Substitutions in a minibinder against Chryseobacterium immunity protein 8

The target is immunity protein 8 from Chryseobacterium.

Target sequence: MKDFKVVFPSGYSVNDYYNDNIDLNIILPSGTVFFSTFFTIINVKNFIDEDDTGYFWSTDMLIVKDLKKETIKNVIFKMIKDGYLGSACTEIGKIQEIFCDIRDFSDIVSDI

Starting binder sequence: MEVTEEDIEKALAHAKRRFYINRRKYGGDIEESDVIFYIKFSNGKFKVEAYVIDEDGEEVELFTVIIPLDRLR

All structures and binding effects described here come from computation, not from measurement.

The first mutant is p.Arg17His/p.Ile66Phe/p.Arg71Lys. In the starting binder, Arg17 on helix 1 lies against target Phe56 and Trp57, Ile66 on strand 3 touches target Ile92, and loop residue Arg71 engages target Asp60 and Thr90. The predicted effect on affinity is beneficial. His17 keeps a hydrogen bond to the Trp57 backbone and adds one to its side chain, Phe66 also reaches target Ile98, and Lys71 retains the arginine's partners while meeting target Thr59. Broader hydrophobic contact may contribute, but the substitutions cannot be credited separately. This mutant becomes the reference, the best design so far, on which subsequent mutants are built.

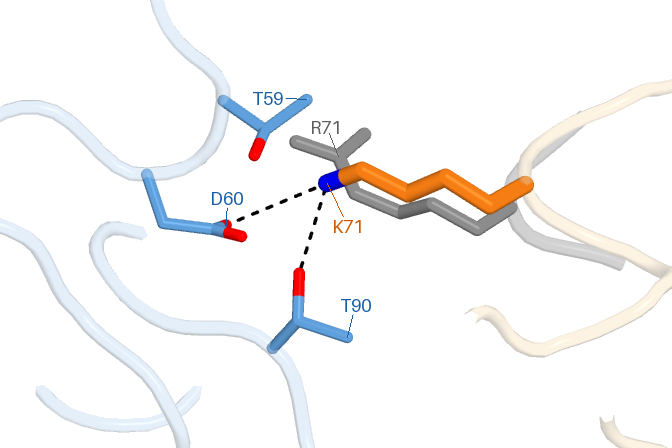
Binder p.Arg71Lys beside target Thr59, Asp60 and Thr90, with the old side chain gray, the new one orange and the target residues blue. The close-ups each come from a single predicted structure, whose polar contacts are dashed; the text goes by what most predictions agree on, which may be fewer bonds.

In p.Arg18Leu/p.Asn22Arg/p.Phe66Tyr, two helix 1 positions change along with the ring over target Ile92 and Ile98. Binder Arg18 forms a salt bridge with target Asp23, rests on Phe35 and hydrogen-bonds to Thr37 and Ser58, while binder Asn22 grazes target Asn21 and Asp23. Together, the substitutions are predicted to impair binding. Leu18 makes little contact, Arg22 takes over Asp23 and Thr37, and Tyr66 packs as before, while binder Lys45 loses target Glu97. An arginine one turn along apparently does not make up for these losses.

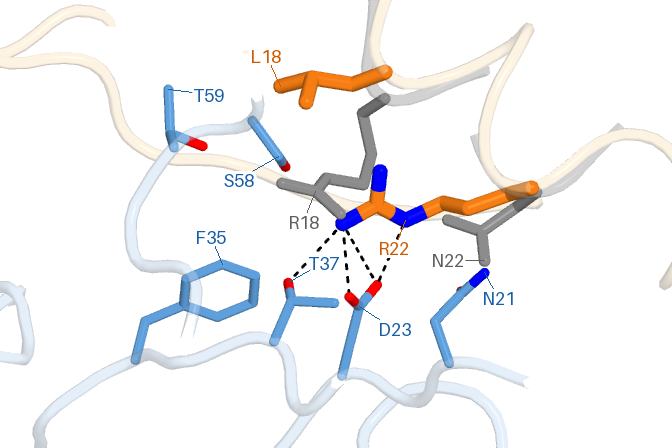
Binder p.Arg18Leu/p.Asn22Arg among target Asp23, Phe35, Thr37 and Ser58.

The mutant p.Arg18His/p.Ile21Tyr/p.Phe63Thr replaces the same arginine, its helix neighbor Ile21, which sits against target Phe39, Phe56 and Ser58, and strand 3 residue Phe63, which brushes target Ser10. For this binder, the combination greatly hinders modelled binding. No reliable complex emerges, so the contacts offer no explanation, although losing the arginine network or crowding position 21 is plausible.

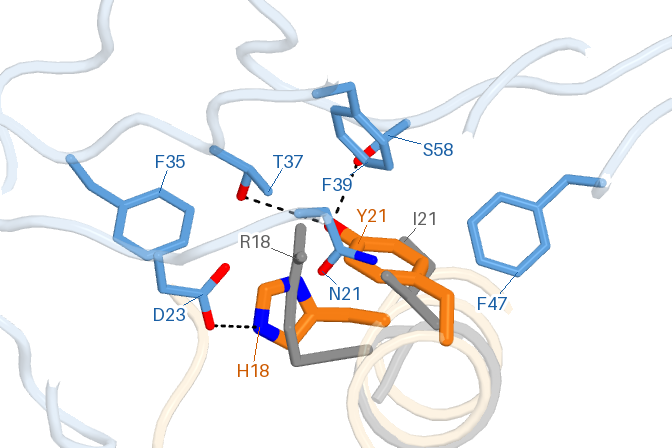
Binder p.Arg18His/p.Ile21Tyr with target Asp23, Phe35, Phe39 and Phe47.

Next, p.Lys71Met changes only the loop lysine, which pairs with target Asp60, hydrogen-bonds to Thr90 and leans on Thr59. The expected effect on affinity is detrimental. Methionine still touches both threonines but makes neither polar interaction. Since the two side chains are similar in length, the charged tip is probably what matters.

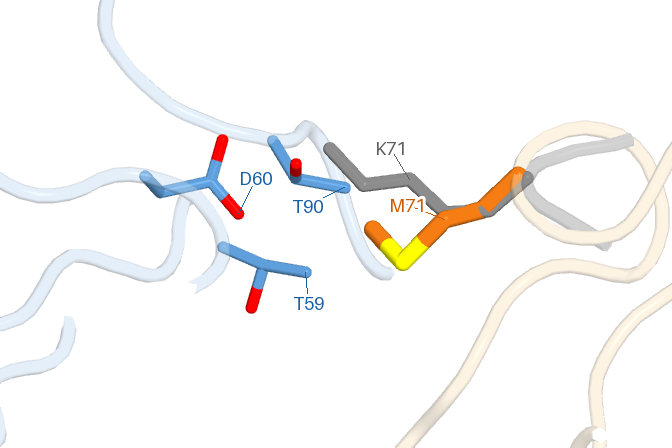
Binder p.Lys71Met beside target Thr59, Asp60 and Thr90.

With p.His17Arg/p.Lys45Arg/p.Phe66Ile, binder His17, on target Trp57, and binder Phe66, on target Ile92 and Ile98, revert to their starting residues. Lys45, on strand 2, lies along target Ile92 and pairs with Glu97. Introduced into the reference, these substitutions impair predicted binding. Arg45 keeps the salt bridge without the packing, Ile66 misses Ile98, and Arg17 hydrogen-bonds only to the backbone of Trp57. Thinner packing around Ile92 is a possible cause, though no substitution is isolated.

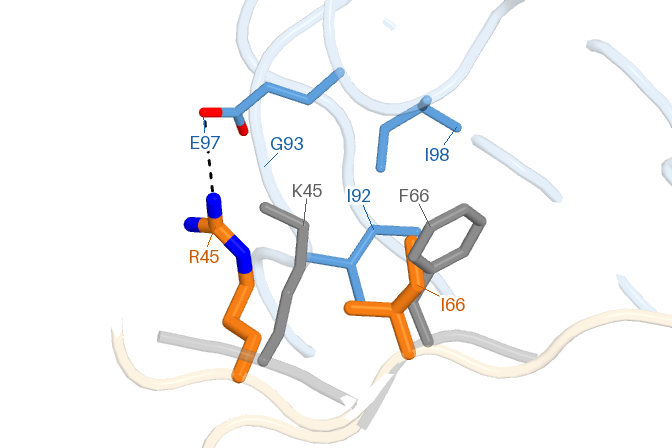
Binder p.Lys45Arg/p.Phe66Ile near target Ile92, Glu97 and Ile98.

The substitution p.His17Leu puts an aliphatic group where the imidazole packs against target Trp57 and hydrogen-bonds to it. It is computed to hinder binding severely, and the binder can no longer be placed with confidence. Leucine has comparable bulk but no side-chain donor or acceptor, which suggests that this site needs hydrogen bonding.

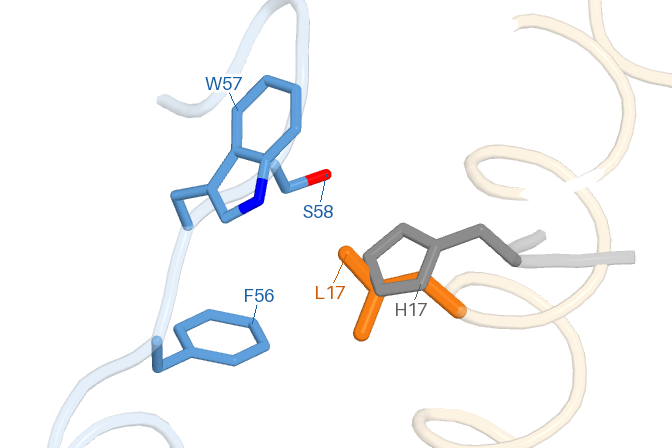
Binder p.His17Leu with target Phe56, Trp57 and Ser58.

One helical turn earlier, p.His14Met replaces another histidine resting on target Trp57. The modelled effect on affinity is beneficial. Met14 settles against target Thr59, and binder Lys25 gains a hydrogen bond to target Ser13. A flexible side chain may fit here more easily than a ring. This mutant is the new reference.

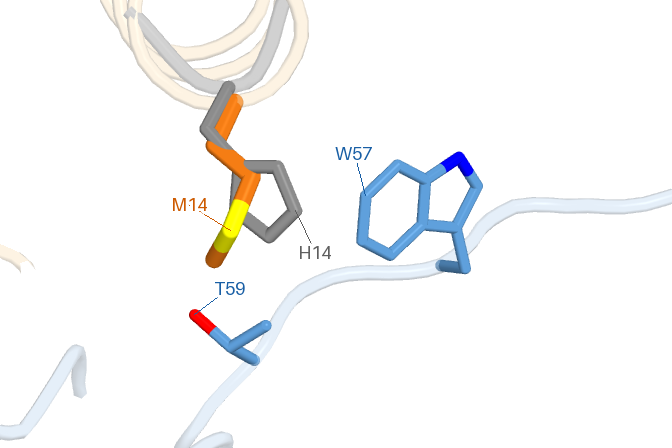
Binder p.His14Met near target Trp57 and Thr59.

In p.Arg23Lys, the helix 1 arginine that forms a salt bridge with target Glu50 is shortened but stays positive. The substitution has essentially no predicted effect on binding. Lys23 finds no lasting partner, so that bridge seems to contribute little. The reference keeps Arg23.

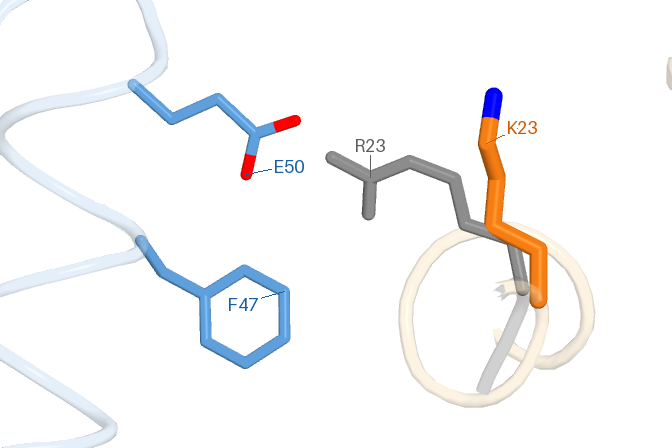
Binder p.Arg23Lys near target Phe47 and Glu50.

The mutant p.Lys25Leu removes a helix 1 lysine that pairs with target Asp20 and hydrogen-bonds to Ser13 and the Asn21 backbone. For this binder, it is expected to help binding. Leu25 only skims target Ser10 and Ser13, but binder Arg24 now pairs with Asp20, and binder Tyr20 packs against target Glu50. The gain may be indirect, with the arginine filling the polar site that the lysine vacates. Leu25 is carried into the reference.

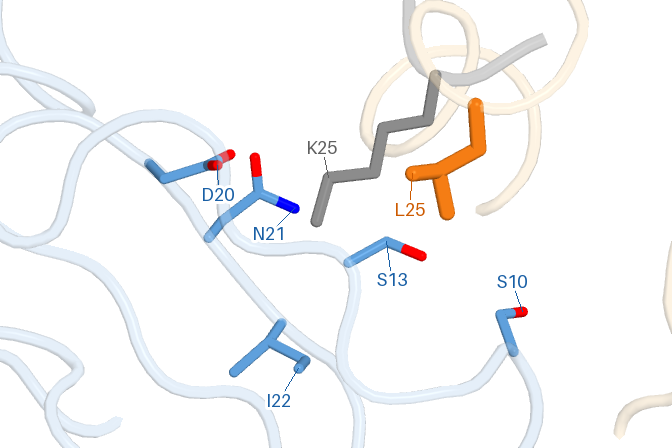
Binder p.Lys25Leu among target Ser10, Ser13, Asp20 and Asn21.

On strand 3, p.Pro68Arg replaces a proline seated on target Thr90 and Ile92. The predicted effect on affinity is strongly detrimental. Arg68 keeps Thr90 and hydrogen-bonds to the backbone of target Glu91 but leaves Ile92, and binder His17, Lys45 and Lys71 all lose contacts. Such scattered losses suggest that the long side chain disturbs how the whole binder sits.

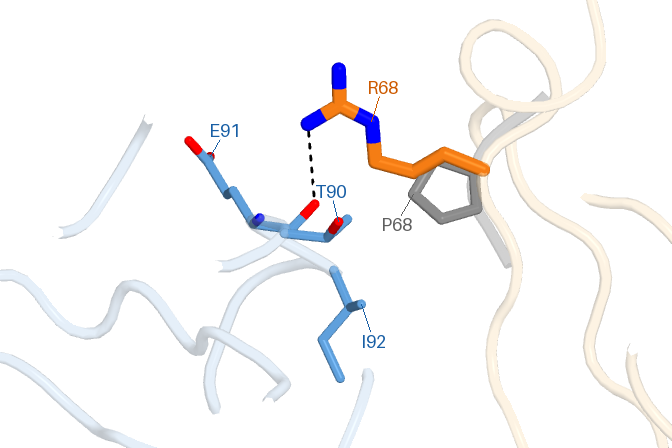
Binder p.Pro68Arg beside target Thr90, Glu91 and Ile92.

The combination p.Arg18Tyr/p.Lys45Gly/p.Pro68Thr alters the binder's arginine at target Asp23, its lysine at Glu97 and its proline on Thr90 and Ile92. Introduced together, they sharply impair computed binding. There is no trustworthy arrangement to inspect, though removing both salt-bridging side chains is a likely contributor.

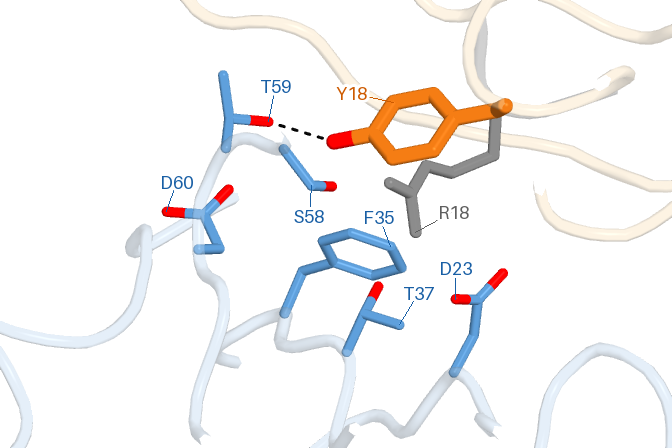
Binder p.Arg18Tyr with target Asp23, Phe35, Thr37 and Ser58.

The single substitution p.Lys45Asp reverses the charge of the residue that lies on target Ile92 and pairs with Glu97. It greatly hinders predicted binding. Asp45 scarcely reaches Ile92, and the salt bridge is gone. Aspartate is probably both too short to pack here and repelled by the glutamate.

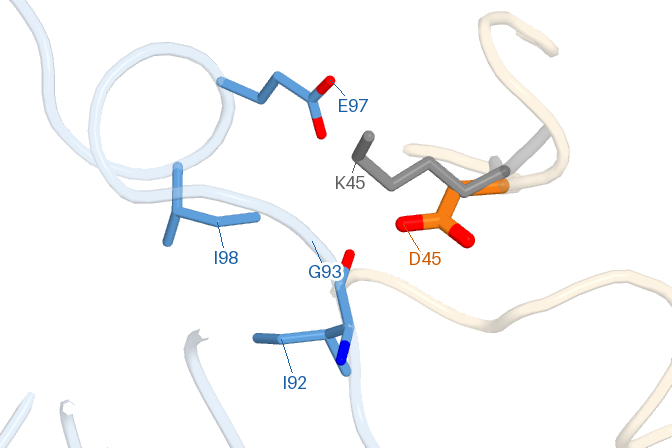
Binder p.Lys45Asp near target Ile92, Glu97 and Ile98.

In p.His17Val/p.Lys45Trp/p.Pro68Leu, hydrophobic side chains replace the binder's partners for target Trp57, Glu97, Thr90 and Ile92. The computed effect on affinity is highly detrimental. The binder docks differently, with Val17 on target Pro9, Trp45 on target Phe47 and Leu68 on target Asn15. These contacts probably reflect loss of the original fit more than any attraction to the new surface.

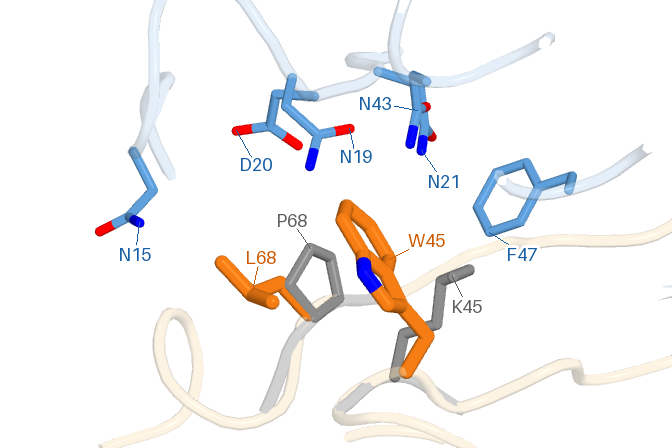
Binder p.Lys45Trp/p.Pro68Leu near target Asn15 and Phe47, with the old binder laid onto the new pose.

The mutant p.His17Gln swaps the imidazole at target Trp57 for an amide. In this binder it leaves predicted binding about the same. Gln17 keeps the packing and the backbone hydrogen bond, but not the bond to the tryptophan side chain. Set beside the leucine result, this points to the backbone bond as the more important one. His17 stays in the reference.

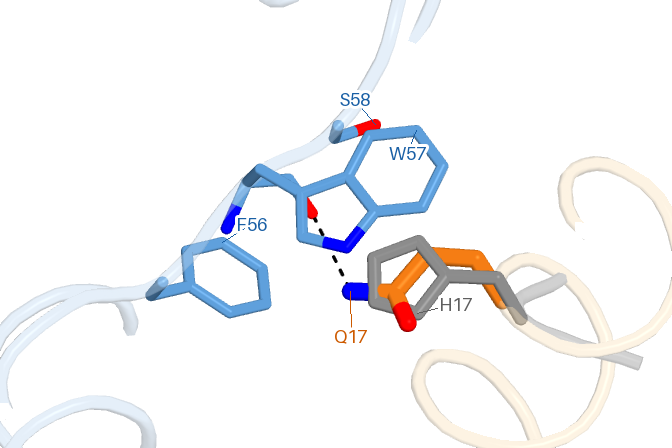
Binder p.His17Gln with target Phe56, Trp57 and Ser58.

With p.Phe66Val, a small branched residue replaces the ring spanning target Ile92 and Ile98. The substitution is modelled to hinder binding. Val66 reaches only Ile92, as isoleucine does, and binder Lys45 stops packing against target Glu97. The patch seems to favor a side chain large enough to cover both isoleucines.

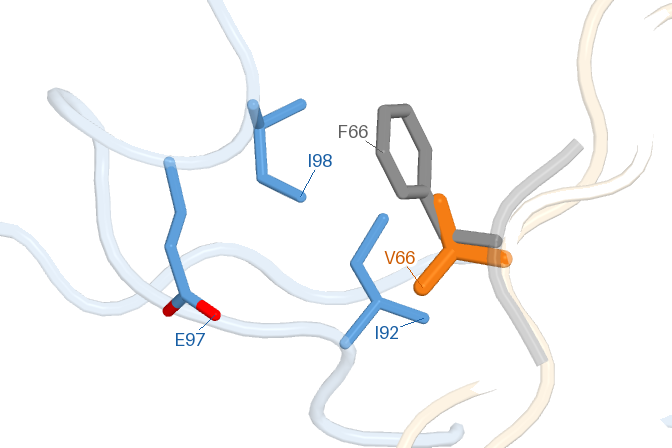
Binder p.Phe66Val near target Ile92, Glu97 and Ile98.

Back on helix 1, p.Met14Gln makes the side chain on target Thr59 polar. No appreciable effect on affinity is expected. Gln14 makes only glancing contact with Thr59, so methionine's advantage over histidine may owe more to flexibility than to hydrophobic packing. The reference retains Met14.

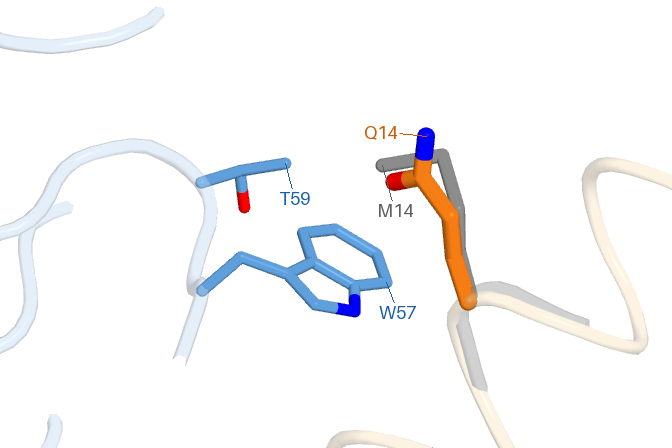
Binder p.Met14Gln near target Trp57 and Thr59.

The substitution p.Arg18Met keeps a long side chain over target Phe35 but removes the guanidinium that engages Asp23, Thr37 and Ser58. Introduced alone, it is predicted to impair binding. Met18 retains only the Phe35 contact, implying that packing cannot stand in for the polar network.

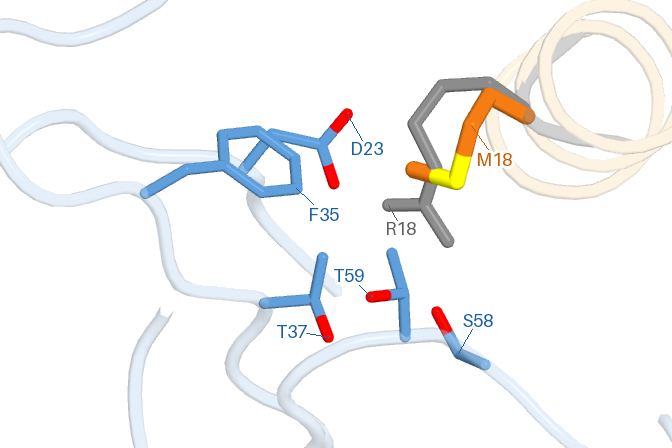
Binder p.Arg18Met among target Asp23, Phe35, Thr37 and Ser58.

The best design overall is p.His14Met/p.Arg17His/p.Lys25Leu/p.Ile66Phe/p.Arg71Lys. It is predicted to bind far better than the starting binder, and its interface is modelled with confidence.

Final binder sequence: MEVTEEDIEKALAMAKHRFYINRRLYGGDIEESDVIFYIKFSNGKFKVEAYVIDEDGEEVELFTVFIPLDKLR

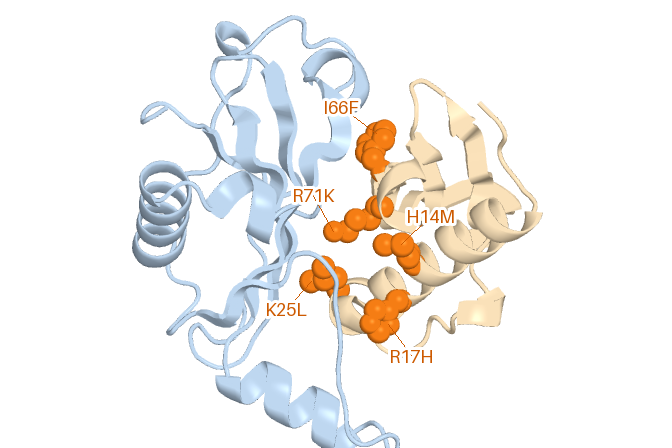
The whole final complex, with the target pale blue, the binder pale orange and the side chains that differ from the start as orange spheres.

On the binder's helix 1, the predictions favor arginine at 18 for target Asp23, Thr37 and Ser58, and histidine or glutamine at 17 to hydrogen-bond to the target's Trp57 backbone. Binder Tyr20 and Ile21 cover target Phe47, Phe39 and Phe56, though neither is varied alone. Position 14 accepts methionine or glutamine, position 23 accepts arginine or lysine, and leucine is preferred to lysine at 25, perhaps because it leaves target Asp20 to binder Arg24.

Beyond the helix, the predictions favor surrounding target Ile92 with a compact proline at 68, a phenylalanine at 66 that extends to target Ile98, and a lysine at 45 that pairs with target Glu97. A positive charge at 71 suits target Asp60. They disfavor nonpolar replacements at binder positions 17, 18 and 71, an acid at 45, a small side chain at 66 and a bulky arginine at 68.